Q: What is the target?

A: It is an acyl-CoA thioesterase from Streptomyces, or possibly one domain of it.

Q: We start from an 89-residue minibinder.

Target sequence: MARYTFHCPLRWSDSDTNQHINNVAFARYLEEARVHLQYDMTRALADRAPKDTAYIVARQEIAFRRPLLYRPEPVTIETWVTKIAGASLVLAYEIKDGEDVYATASSTLVSFNTVQQRPARLSDAERDYLTPLLEA

Starting binder: GERLVITLPYRIKDGTNYTLLLYADEDDDSDGGNEKIVRVVIVDANGNVVSDSDKRNLGKVSFDEILEALIKQKDGDVSSADDILELIN

Where does it sit?

A: Its first strand and first helix lie against target strands bearing Arg59, Lys83 and Val110, and the stretch from Val115 to Arg121. All structures and binding effects here are computed, and none has been checked by experiment.

Q: The starting binder is our parent sequence. What if a candidate changes its tyrosine 10 to glutamate, phenylalanine 63 to methionine and aspartate 64 to asparagine?

A: On the target, Tyr10 rests against Arg118 and Pro119, Phe63 covers Val110, and Asp64 forms a salt bridge with Lys83 and a hydrogen bond with Ser88. The combination is predicted to be severely damaging. No reliable binding arrangement emerges, perhaps because two aromatic rings and a charge pair go at once.

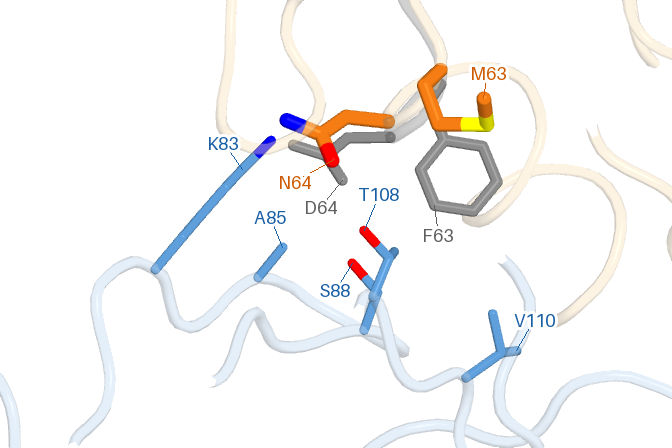
Aspartate 64 to asparagine and phenylalanine 63 to methionine, overlaid on the parent's pose near target Lys83, Ser88 and Val110, with old side chains gray, new ones orange and target residues blue. In every panel, a dashed line is a polar contact in that particular model; the discussion ignores those that don't recur across predictions.

Q: What about isoleucine 6 to methionine, arginine 11 to asparagine and leucine 70 to proline?

A: Ile6 leans on target Arg59, and Leu70 grazes target Pro119. Arg11 lies along target Gln117, with hydrogen bonds to it and to neighboring Val115 and Arg118. This candidate is far less likely to bind, by the model, and cannot be placed with confidence. Proline may disrupt the helix, though its effect is not isolated.

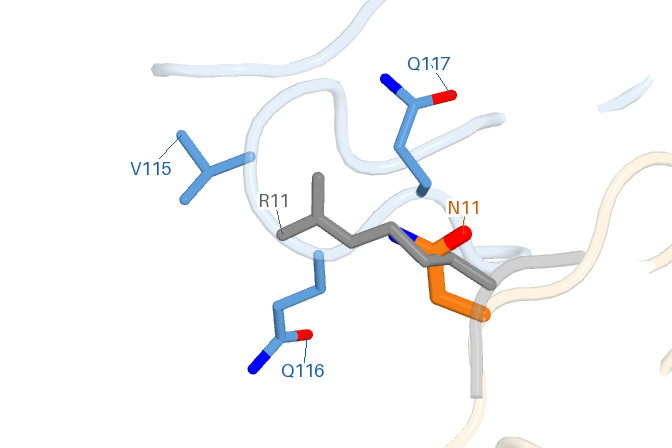
Arginine 11 to asparagine, near target Val115, Gln116 and Gln117.

Q: And lysine 13 to aspartate?

A: Lys13, in a loop, only brushes target Arg118. The replacement is predicted to be advantageous and enters the parent sequence. Asp13 forms a salt bridge with Arg118, so attraction probably takes the place of mild repulsion.

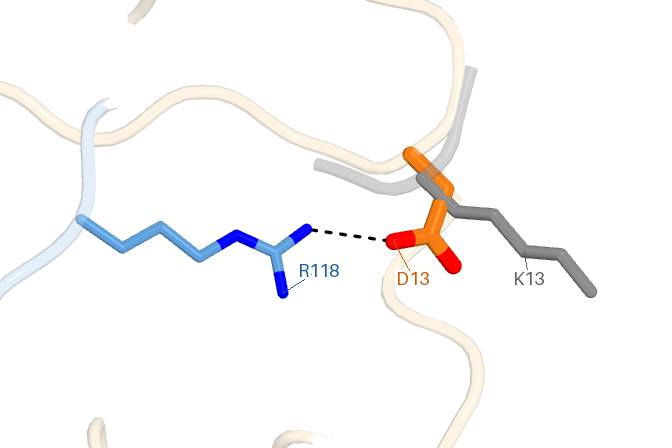
Lysine 13 to aspartate, beside target Arg118.

Q: Suppose we change leucine 8 to valine, tyrosine 10 to aspartate and isoleucine 71 to serine.

A: Leu8 meets target Val110, Tyr10 lies on target Arg118 and Pro119, and Ile71 sits against target Pro119 and Ala120. The prediction is heavy damage, with no dependable placement on the target. All three side chains shrink, which plausibly strips away nonpolar packing.

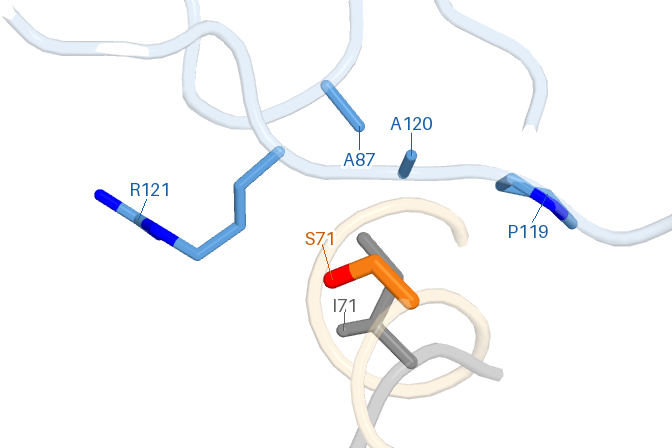
Isoleucine 71 to serine, near target Ala87, Pro119, Ala120 and Arg121.

Q: How about valine 5 to aspartate, arginine 11 to tyrosine and isoleucine 71 to methionine?

A: On the target, Val5 skims Ala58 and Arg59, Arg11 engages Gln117 and Arg118, and Ile71 contacts Pro119 and Ala120. Binding becomes much less likely, by the model. Yet Asp5 gains a salt bridge to target Arg59, and Met71 also reaches target Ala87 and Arg121. Tyr11 still hydrogen-bonds to Gln117 but loses the backbone pairing with it, while binder Asp64 leaves target Ala85. Those losses may outweigh the gains.

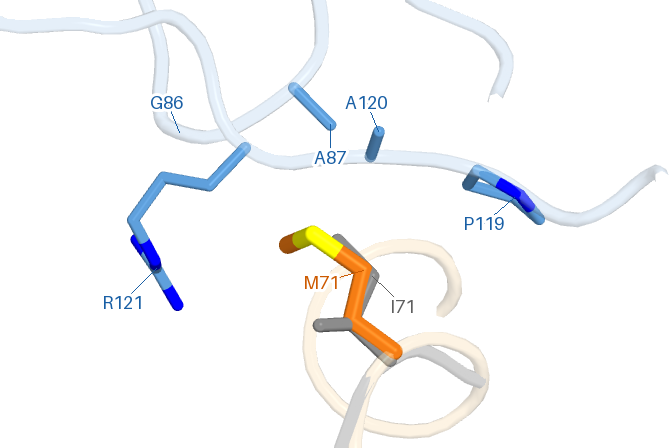
Isoleucine 71 to methionine, among target Ala87, Pro119, Ala120 and Arg121.

Q: What follows from tyrosine 10 to histidine, glycine 33 to arginine and asparagine 34 to histidine?

A: Tyr10 spans target Arg118 and Pro119, Gly33 lightly touches target Lys83 and Thr108, and Asn34 hydrogen-bonds to Lys83. Together these are predicted to be strongly damaging. His10 loses Pro119, Arg33 finds no lasting partner, and His34 switches to target Arg59, whose salt bridge with binder Glu35 disappears. Poorer ring packing and a rearranged loop could both contribute.

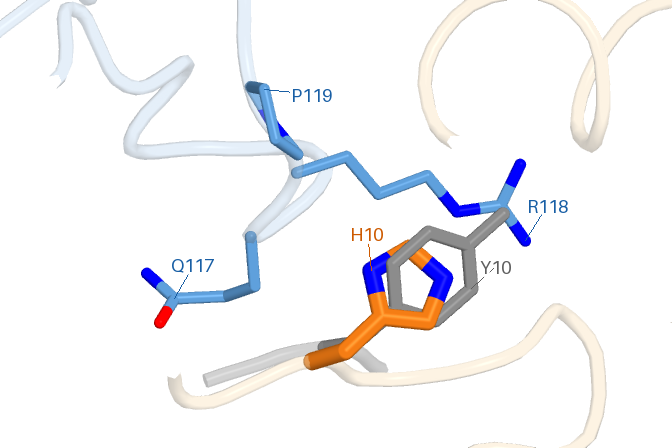
Tyrosine 10 to histidine, near target Gln117, Arg118 and Pro119.

Q: What does threonine 7 to serine do?

A: Thr7 has only a faint contact with target Ala58. The replacement is predicted to be tolerated, with essentially no change, and is not kept. Ser7 makes no stable contact, while binder Ile6 settles against Ala58. The lost methyl group seems to matter little.

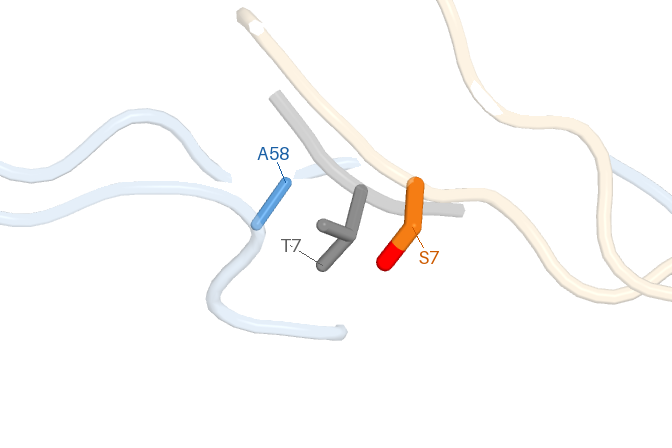
Threonine 7 to serine, beside target Ala58.

Q: Consider valine 5 to isoleucine, tyrosine 10 to histidine and arginine 11 to methionine.

A: Val5 is marginally in touch with target Ala58 and Arg59, while Tyr10 and Arg11 cover target Gln117 through Pro119. The model makes this candidate less likely to bind. Ile5 stays peripheral, and Met11 keeps the backbone bonds while adding contact with target Gln116. His10 again loses Pro119, a possible cause that new contact between binder Gln73 and target Arg118 does not appear to offset.

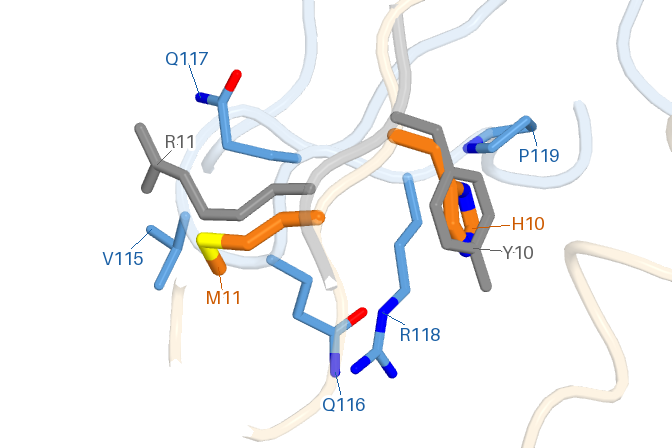
Arginine 11 to methionine and tyrosine 10 to histidine, along target Val115 to Pro119.

Q: And arginine 3 to lysine, leucine 22 to phenylalanine and asparagine 48 to lysine?

A: Arg3 sits near the similarly charged target Arg59; Leu22 and Asn48 have no consistent target contact. The set is predicted to be advantageous, and all three join Asp13 in the parent sequence. None of the new residues steadily touches the target. However, the backbone of binder Gly32 now hydrogen-bonds to target Lys83, and binder Ile71 adds target Ala87 and Arg121. Reduced repulsion or subtle reseating may be responsible, but no single replacement can be credited.

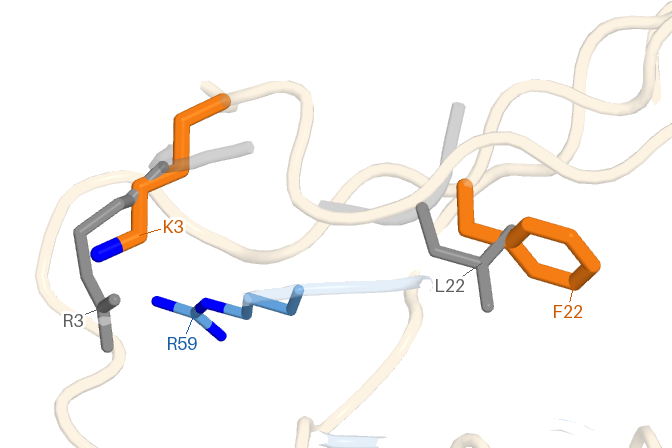
Arginine 3 to lysine and leucine 22 to phenylalanine, shown with target Arg59.

Q: What about tyrosine 10 to phenylalanine, serine 30 to threonine and asparagine 34 to aspartate?

A: On the target, Tyr10 contacts Arg118 and Pro119, Ser30 grazes Arg59, and Asn34 hydrogen-bonds to Lys83. A damaging effect is predicted. Phe10 and Thr30 preserve their contacts, and Asp34 even forms a salt bridge with Lys83, so the contacts leave this result unexplained.

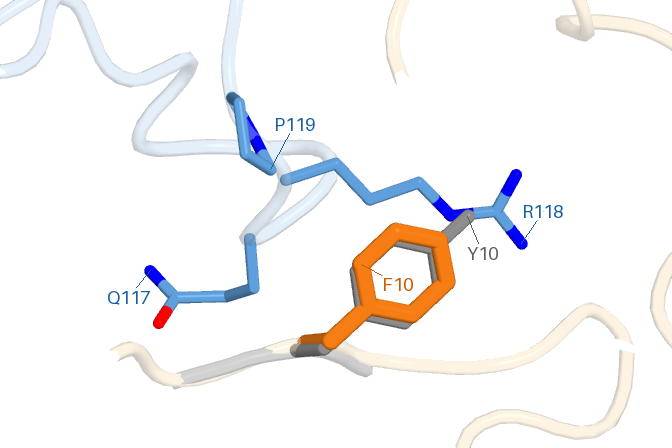
Tyrosine 10 to phenylalanine, near target Gln117, Arg118 and Pro119.

Q: How does arginine 11 to glutamate fare?

A: In this parent sequence, Arg11 hydrogen-bonds to the backbone of target Val115, besides engaging target Gln117 and Arg118. The candidate is far less likely to bind, by the model. Glu11 keeps the latter contacts but loses Val115, and binder Ile71 slips off target Ala87. Arginine's long reach and hydrogen-bond donors probably suit this exposed backbone in a way glutamate cannot.

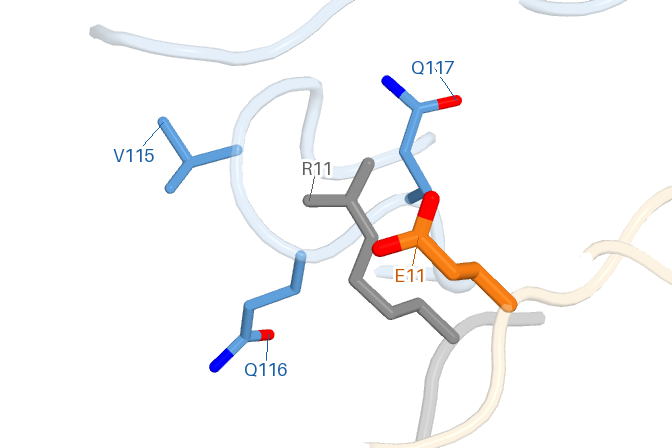
Arginine 11 to glutamate, beside target Val115, Gln116 and Gln117.

Q: And aspartate 31 to asparagine?

A: Asp31 lies close to another negative charge, target Glu61. Neutralizing it is predicted to be damaging. Asn31 hardly touches Glu61, but binder Glu35 now lies near that charge, and binder Gly32 loses its bond to target Lys83. Aspartate may help hold the loop in shape despite the repulsion.

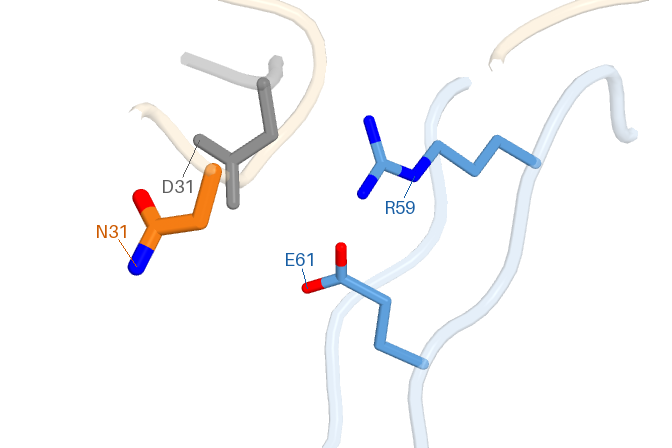
Aspartate 31 to asparagine, near target Arg59 and Glu61.

Q: What happens with isoleucine 71 to aspartate?

A: Ile71 nestles among target Ala87, Pro119, Ala120 and Arg121. The model predicts that this replacement is highly damaging. Asp71 retains only glancing contacts and forms no salt bridge with Arg121. A short, charged side chain presumably fits this largely nonpolar patch poorly.

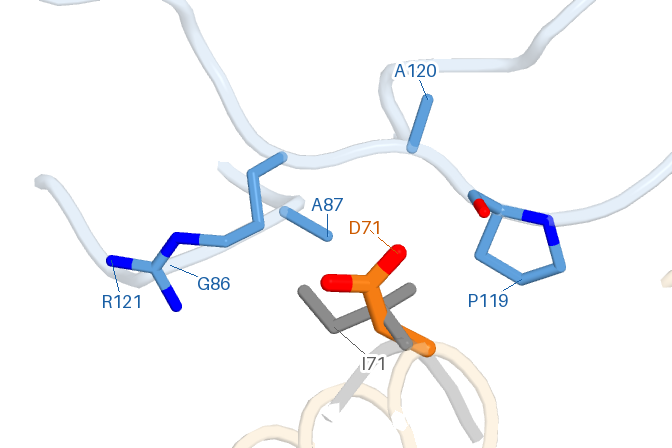
Isoleucine 71 to aspartate, among target Ala87, Pro119, Ala120 and Arg121.

Q: Suppose we combine glycine 33 to valine, glutamate 68 to isoleucine and leucine 70 to glutamate.

A: On the target, Gly33 brushes Lys83 and Thr108, Glu68 forms a salt bridge with Arg121, and Leu70 just reaches Pro119. By the model, the chance of binding falls sharply. Val33 presses against target Lys83, Val90 and Thr108, but binder Gly32 loses its Lys83 bond. Ile68 trades the salt bridge for contact with target Gly86, and Glu70 has no regular partner. The added packing apparently cannot repay these losses.

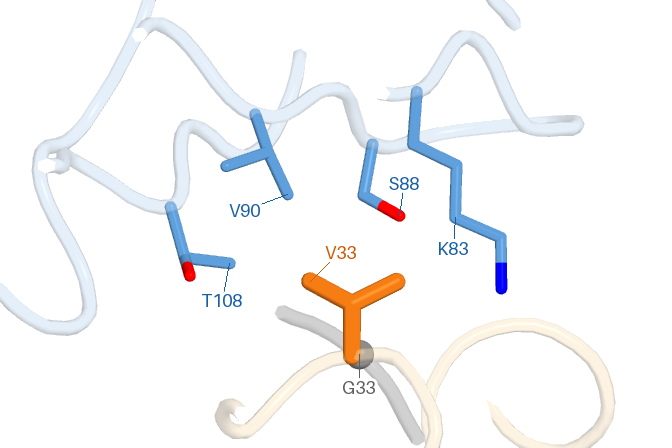
Glycine 33 to valine, near target Lys83, Ser88, Val90 and Thr108.

Q: What about asparagine 34 to tyrosine?

A: Asn34 hydrogen-bonds to target Lys83. The replacement comes out as damaging in the prediction. Tyr34 bonds instead to target Arg59 and Glu61, binder Glu35 switches from Arg59 to Lys83, and binder Gly32 moves from Lys83 to target Thr108. The ring seems to push the loop into a less favorable arrangement.

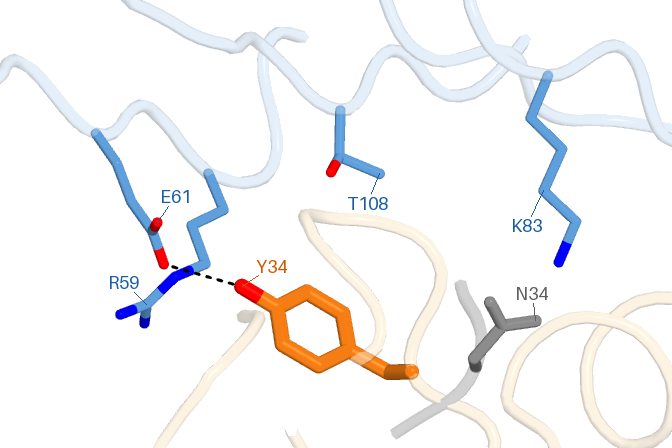
Asparagine 34 to tyrosine, among target Arg59, Glu61, Lys83 and Thr108.

Q: And isoleucine 6 to proline?

A: Ile6, in the first strand, only skims target Ala58. This candidate is much less likely to bind, by the model. Pro6 sits more firmly on Ala58 and binder Thr7 gains a backbone bond there, but binder Gly32 and Ile71 lose target Lys83 and Ala87, respectively. Proline may distort the strand and shift the wider interface.

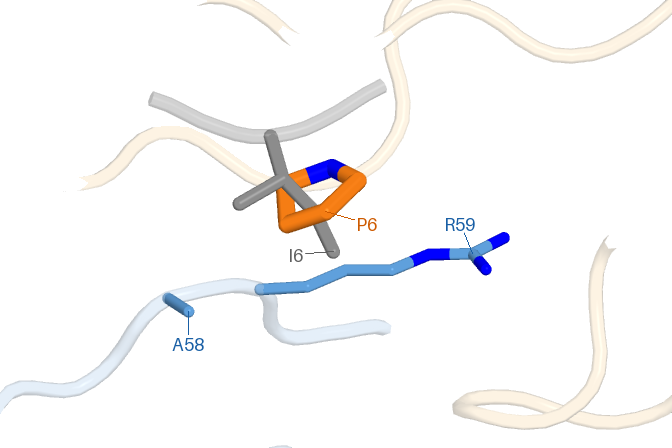
Isoleucine 6 to proline, beside target Ala58 and Arg59.

Q: Which design is best overall?

A: It is the parent sequence carrying arginine 3 to lysine, lysine 13 to aspartate, leucine 22 to phenylalanine and asparagine 48 to lysine. By the model, it is far more likely to bind than the starting binder, and its interface is confidently predicted.

Final binder: GEKLVITLPYRIDDGTNYTLLFYADEDDDSDGGNEKIVRVVIVDANGKVVSDSDKRNLGKVSFDEILEALIKQKDGDVSSADDILELIN

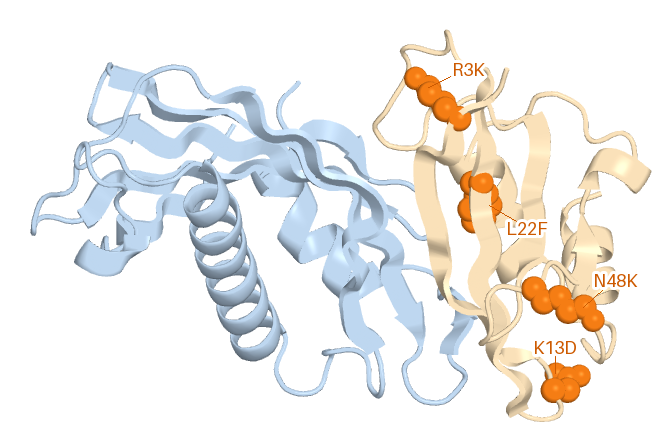
The final complex, with the target pale blue, the binder pale orange and side chains that differ from the start as orange spheres.

Q: What does this target want from a binder?

A: The predictions favor nonpolar packing bordered by well-placed charges. Binder Leu8, Phe63 and Leu67 cover target Val110, Pro9 meets target Ile56 and Phe112, and hydrophobic Ile71 fills the patch by target Ala87 and Pro119. The target's Val115 to Pro119 stretch suits arginine at binder position 11 and apparently tyrosine at 10, although Tyr10 is never replaced alone.

Acidic binder residues meet the target's positive charges: Asp13 with Arg118, Glu35 with Arg59, Asp64 with Lys83 and Glu68 with Arg121. Only Asp13's benefit is isolated. The binder loop near target Lys83 does best retaining Asp31 and Asn34, and perhaps Gly33.

The predictions disfavor acidic residues at binder positions 11 and 71, proline at 6 and a bulky ring at 34. They also argue against gaining a local contact at the cost of the surrounding fit.